The target was an acyl carrier protein from Lactococcus, or possibly one domain of it, and the binder was a 63-residue helical minibinder.

Target sequence: MTNKEILEEMLKWFSKRKKYVDTRTRINEQDIESLELLELFSYLETRFNVQFNLKELNKKSYESLENLSIGLSKNFNNIAWTDWYAVVVNIELPIFRRWLEFQFDRLVLFKIVDGKVLVGIQQGKNSKDSLRKIKEVVEKIEPYK

Starting binder: SELEKLAKEFFKLFEEAKKKGVSPKTLNVFSSMFANAIKKDGEKSEKMIKFLIKDLKKLLKKQ

Here is the predicted structure of the unmutated complex.
């Protein structure tokens, strides 16, 4: 999702609440309360089916709704849209991680949990192709959870 | 060009890895990554090949 999509939903949310907001004006110079921001974040997480990591937003992200939409567009986990798989590889993990980055850019996620190597494939048009390519490189793959 | 220098260094290290008995599967993975790297625009290609050179050097140190 893009910052433009997030910003449009923000504006819809405030419009439904009959509150006029400006996207470039400082948030603390508008009639926007801290509780309203928390409610807005909850709405956006539900609307886009994502979880934001709000601790990693910097102070500049909060200077305007436009800046906030940019910060949020780069700072989320799409857990509900990701299928996770446990894999067994017979190549060194740093090399396998590099290969994932080269093949898929950021469409395939990598993490290690309790000694298990996990790959996360975002649901969508290319998920079958991503799974097929990964199967050619790994020794074993099975759905995780 | 800088890209030609980087490609030459990659293939030198790739041939060293072959001589030292690095598995065909690992070599094929490096070949695949290099092929993807050269399809990108100039600066991105250079950055990607630099990563491959670093990875090969680390691999060769373990041998």

The site comprised target residues I95, R98, W99, F102, Q103, E136 and V137 in helices, and I91, E92 and D105 in loops. The binder faced it with its second and third helices. All structures and effects on binding were computed, and none was measured. Each mutant was made from the running best, and its replacements were carried forward only if it improved on that design.

## Mutant 1: K12R

In silico, K12R left affinity about the same and was not kept. Neither lysine nor arginine made steady contact with the target from this position in helix 1.

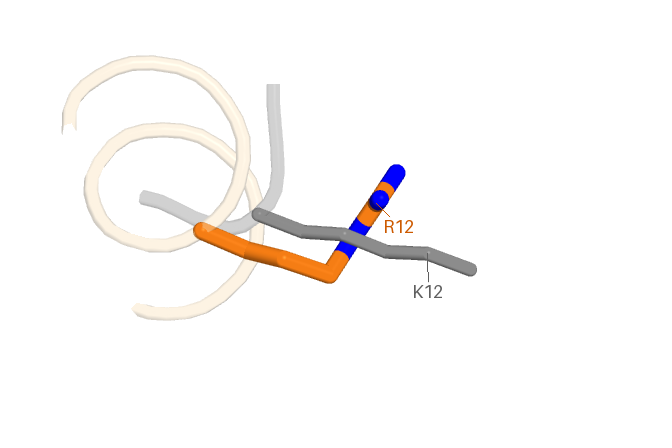
K12R, with the old side chain gray and the new one orange; target residues, blue in these close-ups, are too distant to be drawn. The close-ups each come from a single predicted structure, whose polar contacts are dashed; a bond that most other predictions lack is treated as absent in the text.

## Mutant 2: M33L + L52D

With M33L + L52D, predicted affinity decreased. Binder M33, in helix 2, had rested against target R98, W99 and F102, and binder L52, in helix 3, against F102. The mutant could not be placed reliably on the target. A branched side chain at 33 or a charge beside the aromatic ring could have been responsible.

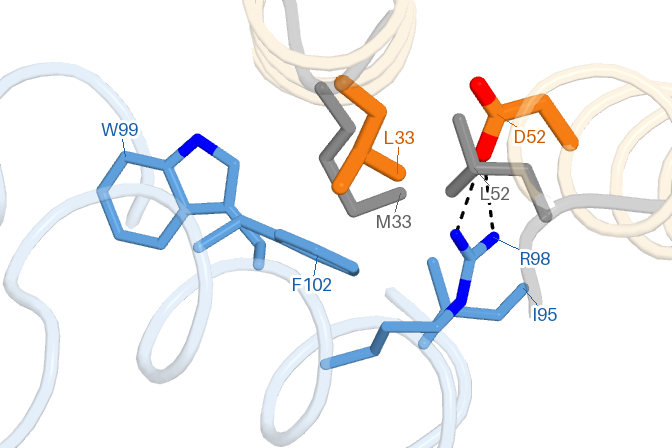
M33L + L52D with target I95, R98, W99 and F102.

## Mutant 3: M33T

When M33T was introduced alone, modelled binding declined sharply, and no dependable bound structure emerged. Threonine is short, branched and partly polar, and probably could not fill the space that methionine occupied among target R98, W99 and F102.

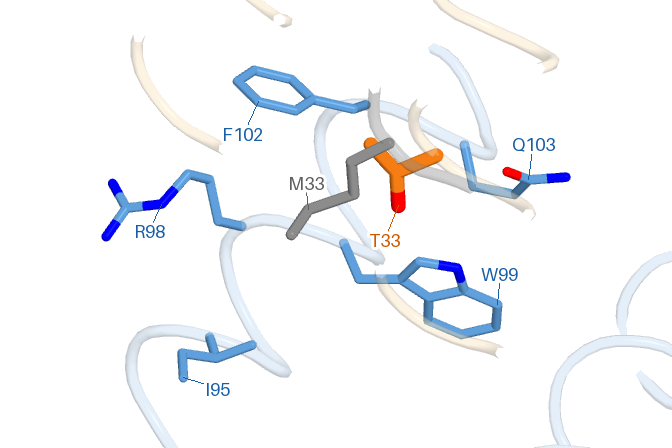
M33T with target I95, R98, W99, F102 and Q103.

## Mutant 4: N36K

N36K made the binder stickier in the prediction and became the running best. In helix 2, asparagine had hydrogen-bonded to target Q103, whereas lysine lay against that residue. Contact along its longer side chain may have outweighed both the lost bond and the like charge of nearby target K133.

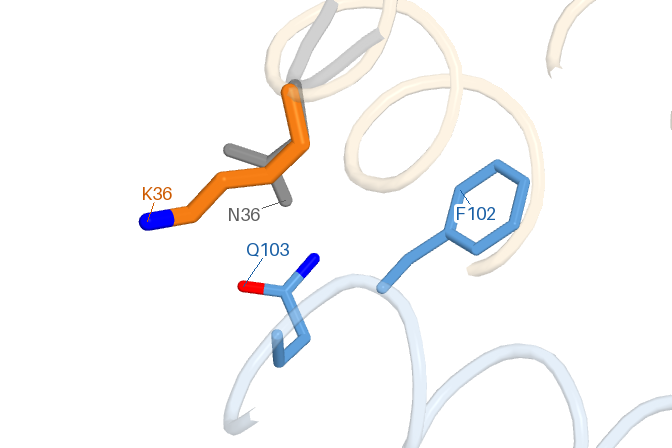
N36K with target F102 and Q103.

## Mutant 5: K25H + D55E

In silico, K25H + D55E lowered affinity greatly and left the binding mode uncertain. Binder K25, in helix 2, had touched target V137 and formed a salt bridge with E139. Binder D55, in helix 3, had lain against target R98 and paired with its charge. Histidine is shorter than lysine and mostly neutral, while glutamate holds its charge farther out than aspartate, so either could have disturbed the fit.

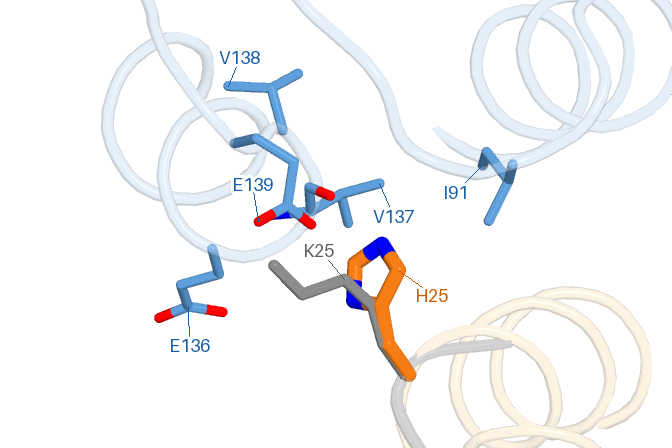
K25H laid onto the earlier design's pose, with target I91, E136, V137, V138 and E139.

## Mutant 6: S32Q + D41P

The S32Q + D41P mutant fell far below the running best in predicted affinity, with no reliable placement on the target. Binder S32, in helix 2, had hydrogen-bonded to target W99 and shared a backbone hydrogen bond with Q103. Binder D41 sat in a loop without steady target contact, but proline restricts the backbone and can act indirectly. This mutant alone could not separate the two effects.

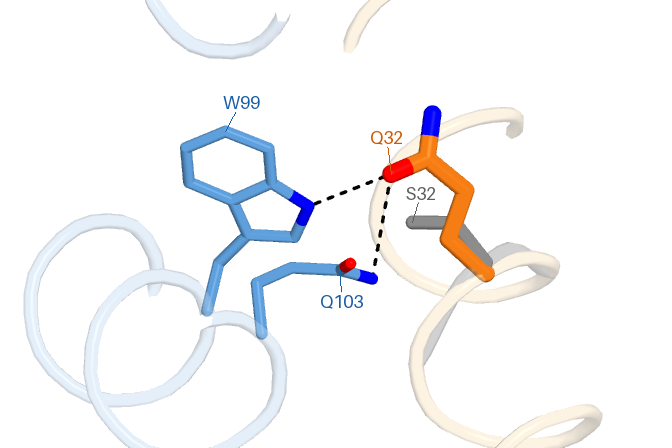
S32Q with target W99 and Q103.

## Mutant 7: L52E

When L52E was introduced, computed binding declined. Leucine had sat against target F102, but glutamate only grazed it, consistent with a carboxylate being a poor partner for an aromatic face. New contacts elsewhere did not compensate: binder K25 hydrogen-bonded to the backbone of target V138, and binder T26 and D55 met target I91 and I95, respectively.

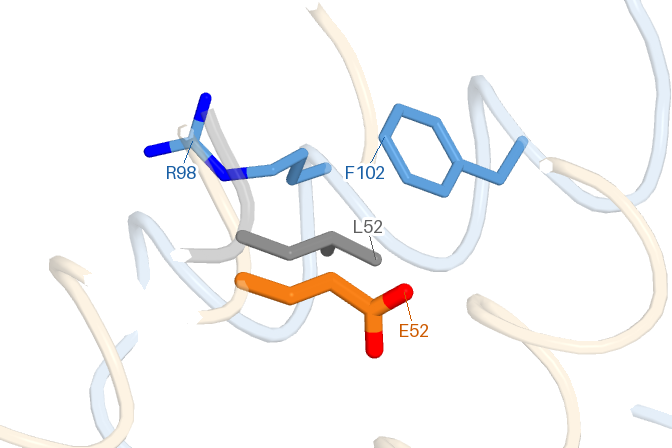
L52E with target R98 and F102.

## Mutant 8: F30D

F30D was predicted to make the binder far less sticky. The phenylalanine, in helix 2, had covered target I95, and with aspartate no convincing complex formed. A small, charged side chain presumably could not replace that hydrophobic contact.

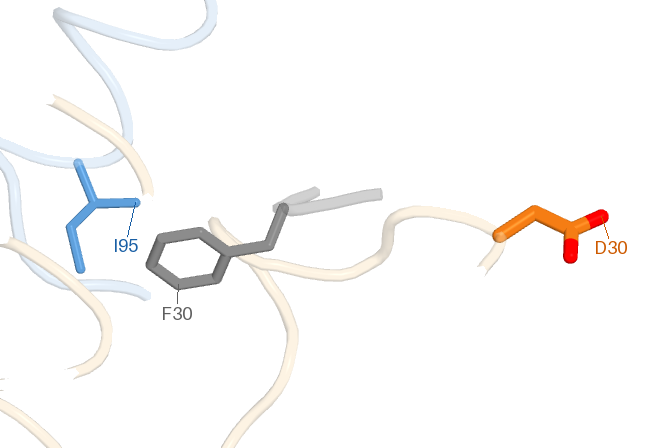
F30D laid onto the earlier design's pose, with target I95.

## Mutant 9: K25G

In silico, K25G reduced affinity steeply, and the binder's position became uncertain. Glycine has no side chain to reach target V137 or E139, as lysine had. It also tends to destabilize helices, which may have added to the loss.

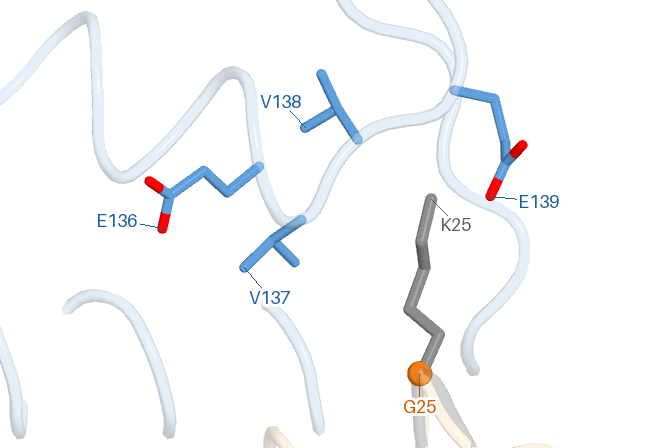
K25G laid onto the earlier design's pose, with target E136, V137, V138 and E139.

## Mutant 10: M33Q

With M33Q, predicted affinity dropped far below the running best, again without a dependable bound structure. Glutamine approaches methionine in length but ends in a polar amide. The space among target R98, W99 and F102 therefore seemed to need nonpolar character as well as reach.

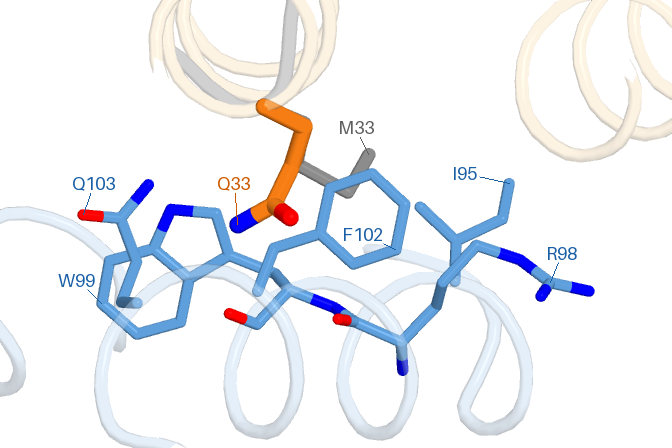
M33Q laid onto the earlier design's pose, with target I95, R98, W99, F102 and Q103.

## Mutant 11: M48W

When M48W was introduced, modelled binding weakened greatly. Methionine, in helix 3, had leaned on target F102, whereas the tryptophan mutant could not be positioned with confidence. Both residues are hydrophobic, so the bulk and rigidity of the indole ring were the likelier cause.

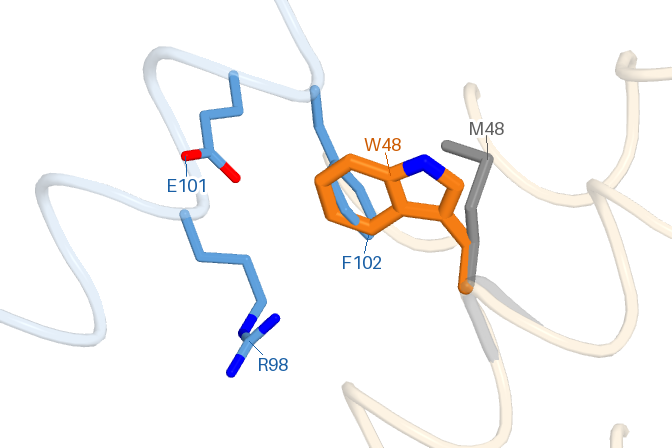
M48W laid onto the earlier design's pose, with target R98, E101 and F102.

## Mutant 12: S32Q

S32Q alone made the binder stickier in the model and joined N36K in the running best. Glutamine retained the hydrogen bond to target W99, while the backbone bond to Q103 was not seen in this structure. These contacts did not explain the gain. The result did implicate D41P in the loss in mutant 6, perhaps through distortion of the loop between helices 2 and 3.

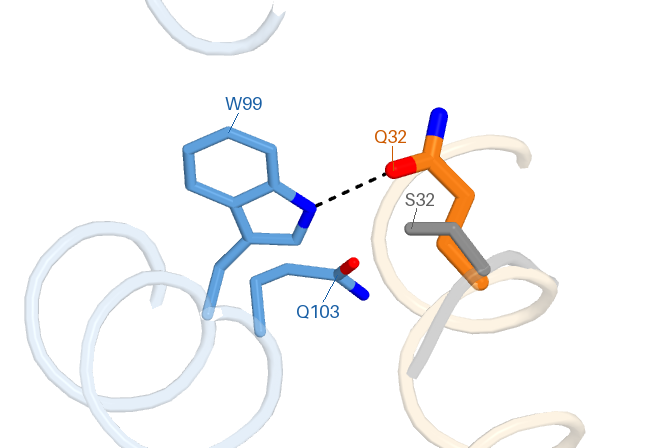
S32Q with target W99 and Q103.

## Mutant 13: K36H

In silico, K36H lowered affinity. Histidine lay against target Q103, as lysine had, and added a hydrogen bond to it. Both asparagine and histidine had thus made such a bond yet fared worse than lysine, suggesting that length, flexibility or charge mattered more here.

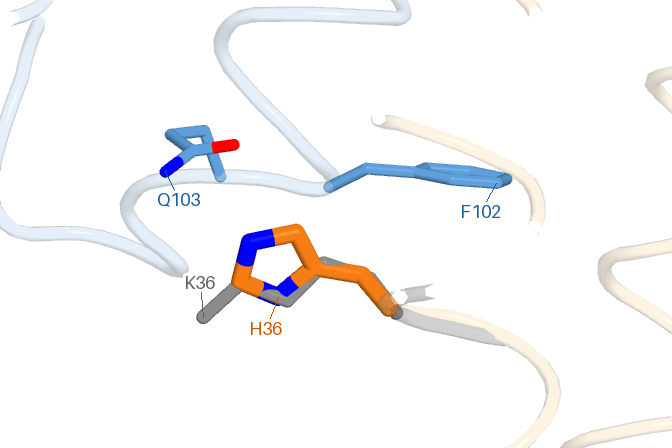
K36H with target F102 and Q103.

## Mutant 14: K25M + F51L

With K25M + F51L, predicted affinity increased, and both replacements entered the running best. Binder M25 gave up lysine's salt bridge with target E139 and settled against the nonpolar I91 and V137. In helix 3, binder L51 stayed against target R98, as phenylalanine had. Neither replacement was tried alone, so neither could be credited. The salt bridge was dispensable in this combination, however, and the earlier losses at 25 may have reflected the absence of a long, flexible side chain.

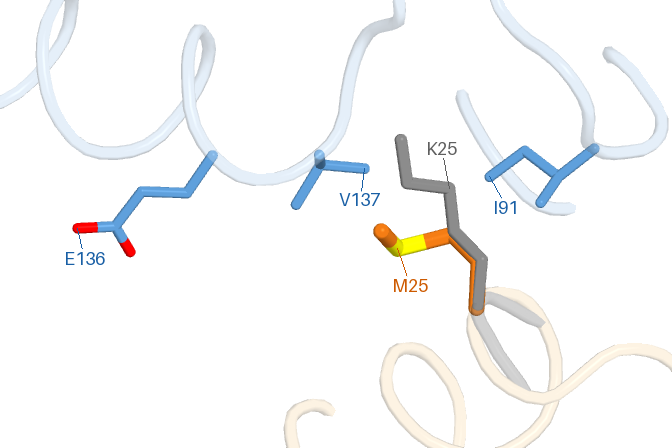
K25M, with the old binder laid onto the new pose, beside target I91, E136 and V137.

## Mutant 15: L27Q

When L27Q was introduced, computed binding held about steady, and the running best was retained. Although the position lay in helix 2, neither side chain engaged the target consistently, which probably explained its tolerance of a polar residue.

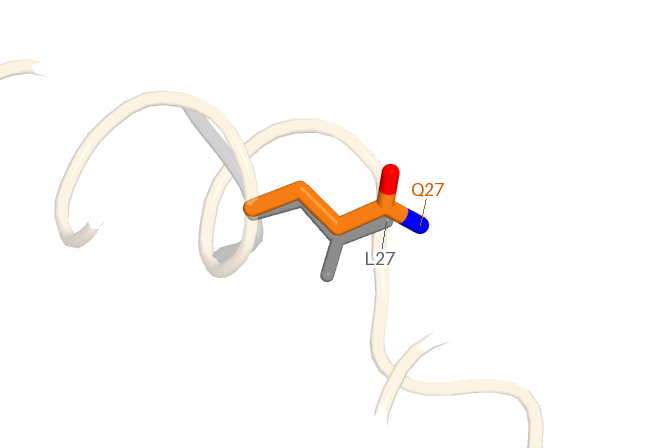
L27Q, with no target residue close enough to be drawn.

## Mutant 16: L52K

L52K left the binder far less sticky in the prediction, with no credible bound arrangement to replace leucine's contact with target F102. Both signs of charge had now fared poorly here, pointing to a need for nonpolar contact. Repulsion from target R98 may have added to the cost of lysine.

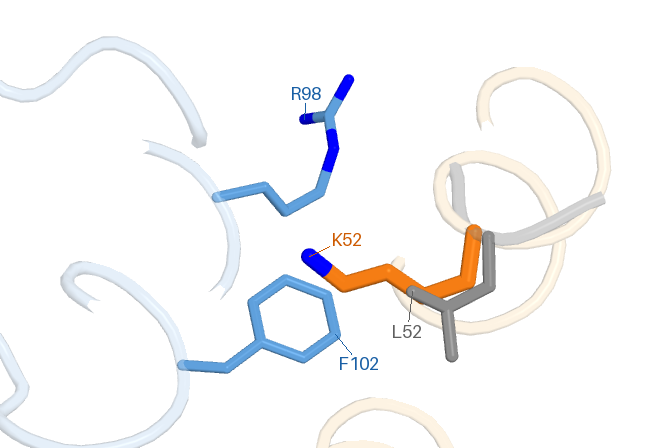
L52K laid onto the earlier design's pose, with target R98 and F102.

## Mutant 17: K39Q

In silico, K39Q did not appreciably alter affinity and was not carried forward. This helix 2 position had no lasting target contact before or after, and its charge appeared to matter little.

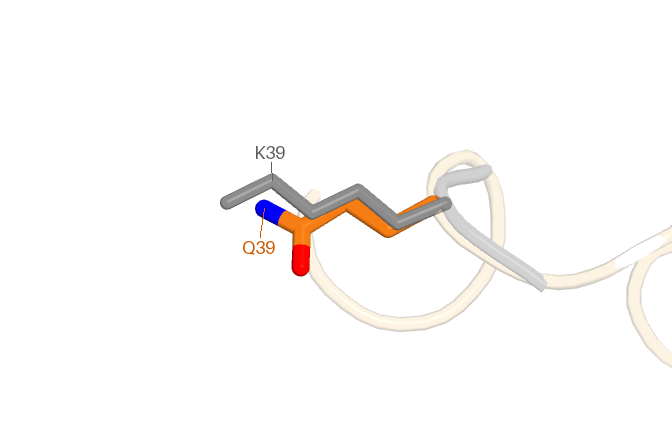
K39Q, with no target residue near enough to be drawn.

## Mutant 18: L52H

With L52H, predicted affinity decreased sharply, and the complex could not be modelled reliably. Histidine is aromatic and mostly neutral, but also polar and rigid. It apparently could not reproduce leucine's hydrophobic fit against target F102.

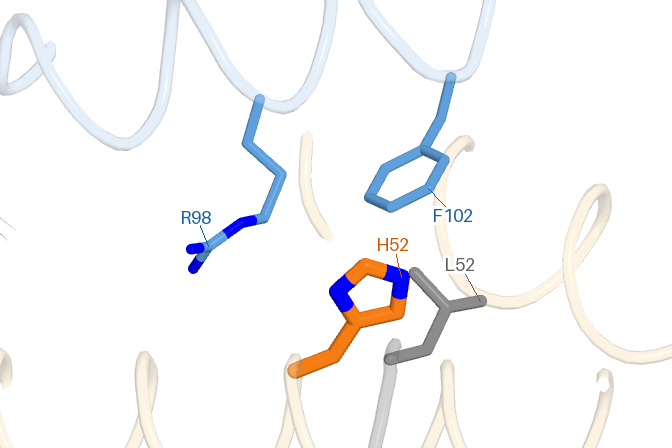
L52H with target R98 and F102.

## Overall design and target preferences

The overall best was mutant 14, carrying K25M + S32Q + N36K + F51L. Its interface was modelled with confidence, and its predicted binding was far better than that of the starting design.

Final binder: SELEKLAKEFFKLFEEAKKKGVSPMTLNVFSQMFAKAIKKDGEKSEKMIKLLIKDLKKLLKKQ

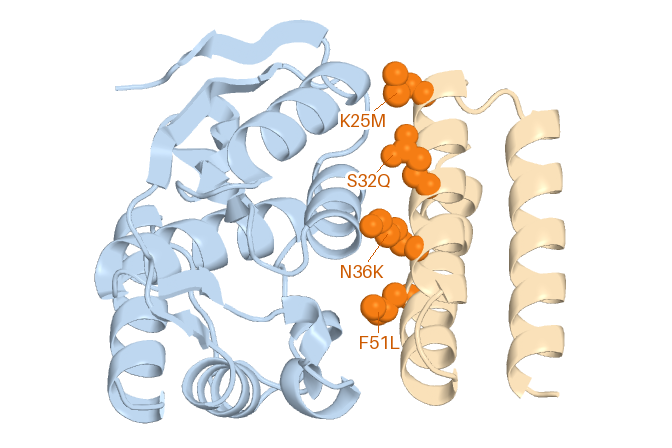
The final complex, with the target pale blue, the binder pale orange and side chains that differ from the start as orange spheres.

The predictions favored a closely fitted nonpolar center: binder M33 against target R98, W99 and F102, binder M48 and L52 against F102, and binder F30 against I95. Binder V29, which was never varied, extended this surface over target I91, W99 and V137. Position 25 appeared to suit a long, flexible side chain, with methionine against target I91 and V137 favored in combination with binder L51 against R98.

Around this center, the predictions favored binder Q32, which hydrogen-bonded to target W99 and regained the backbone bond with Q103 in the final structure, and binder K36 alongside Q103. Binder D55 and K62 formed salt bridges with target R98 and E92, respectively, although neither was tested alone. Binder positions 12, 27 and 39 tolerated the replacements tried.

The predictions argued against polar or charged side chains at binder positions 30, 33 and 52, tryptophan at 48, glycine at 25, histidine at 36 and, by inference, proline at 41.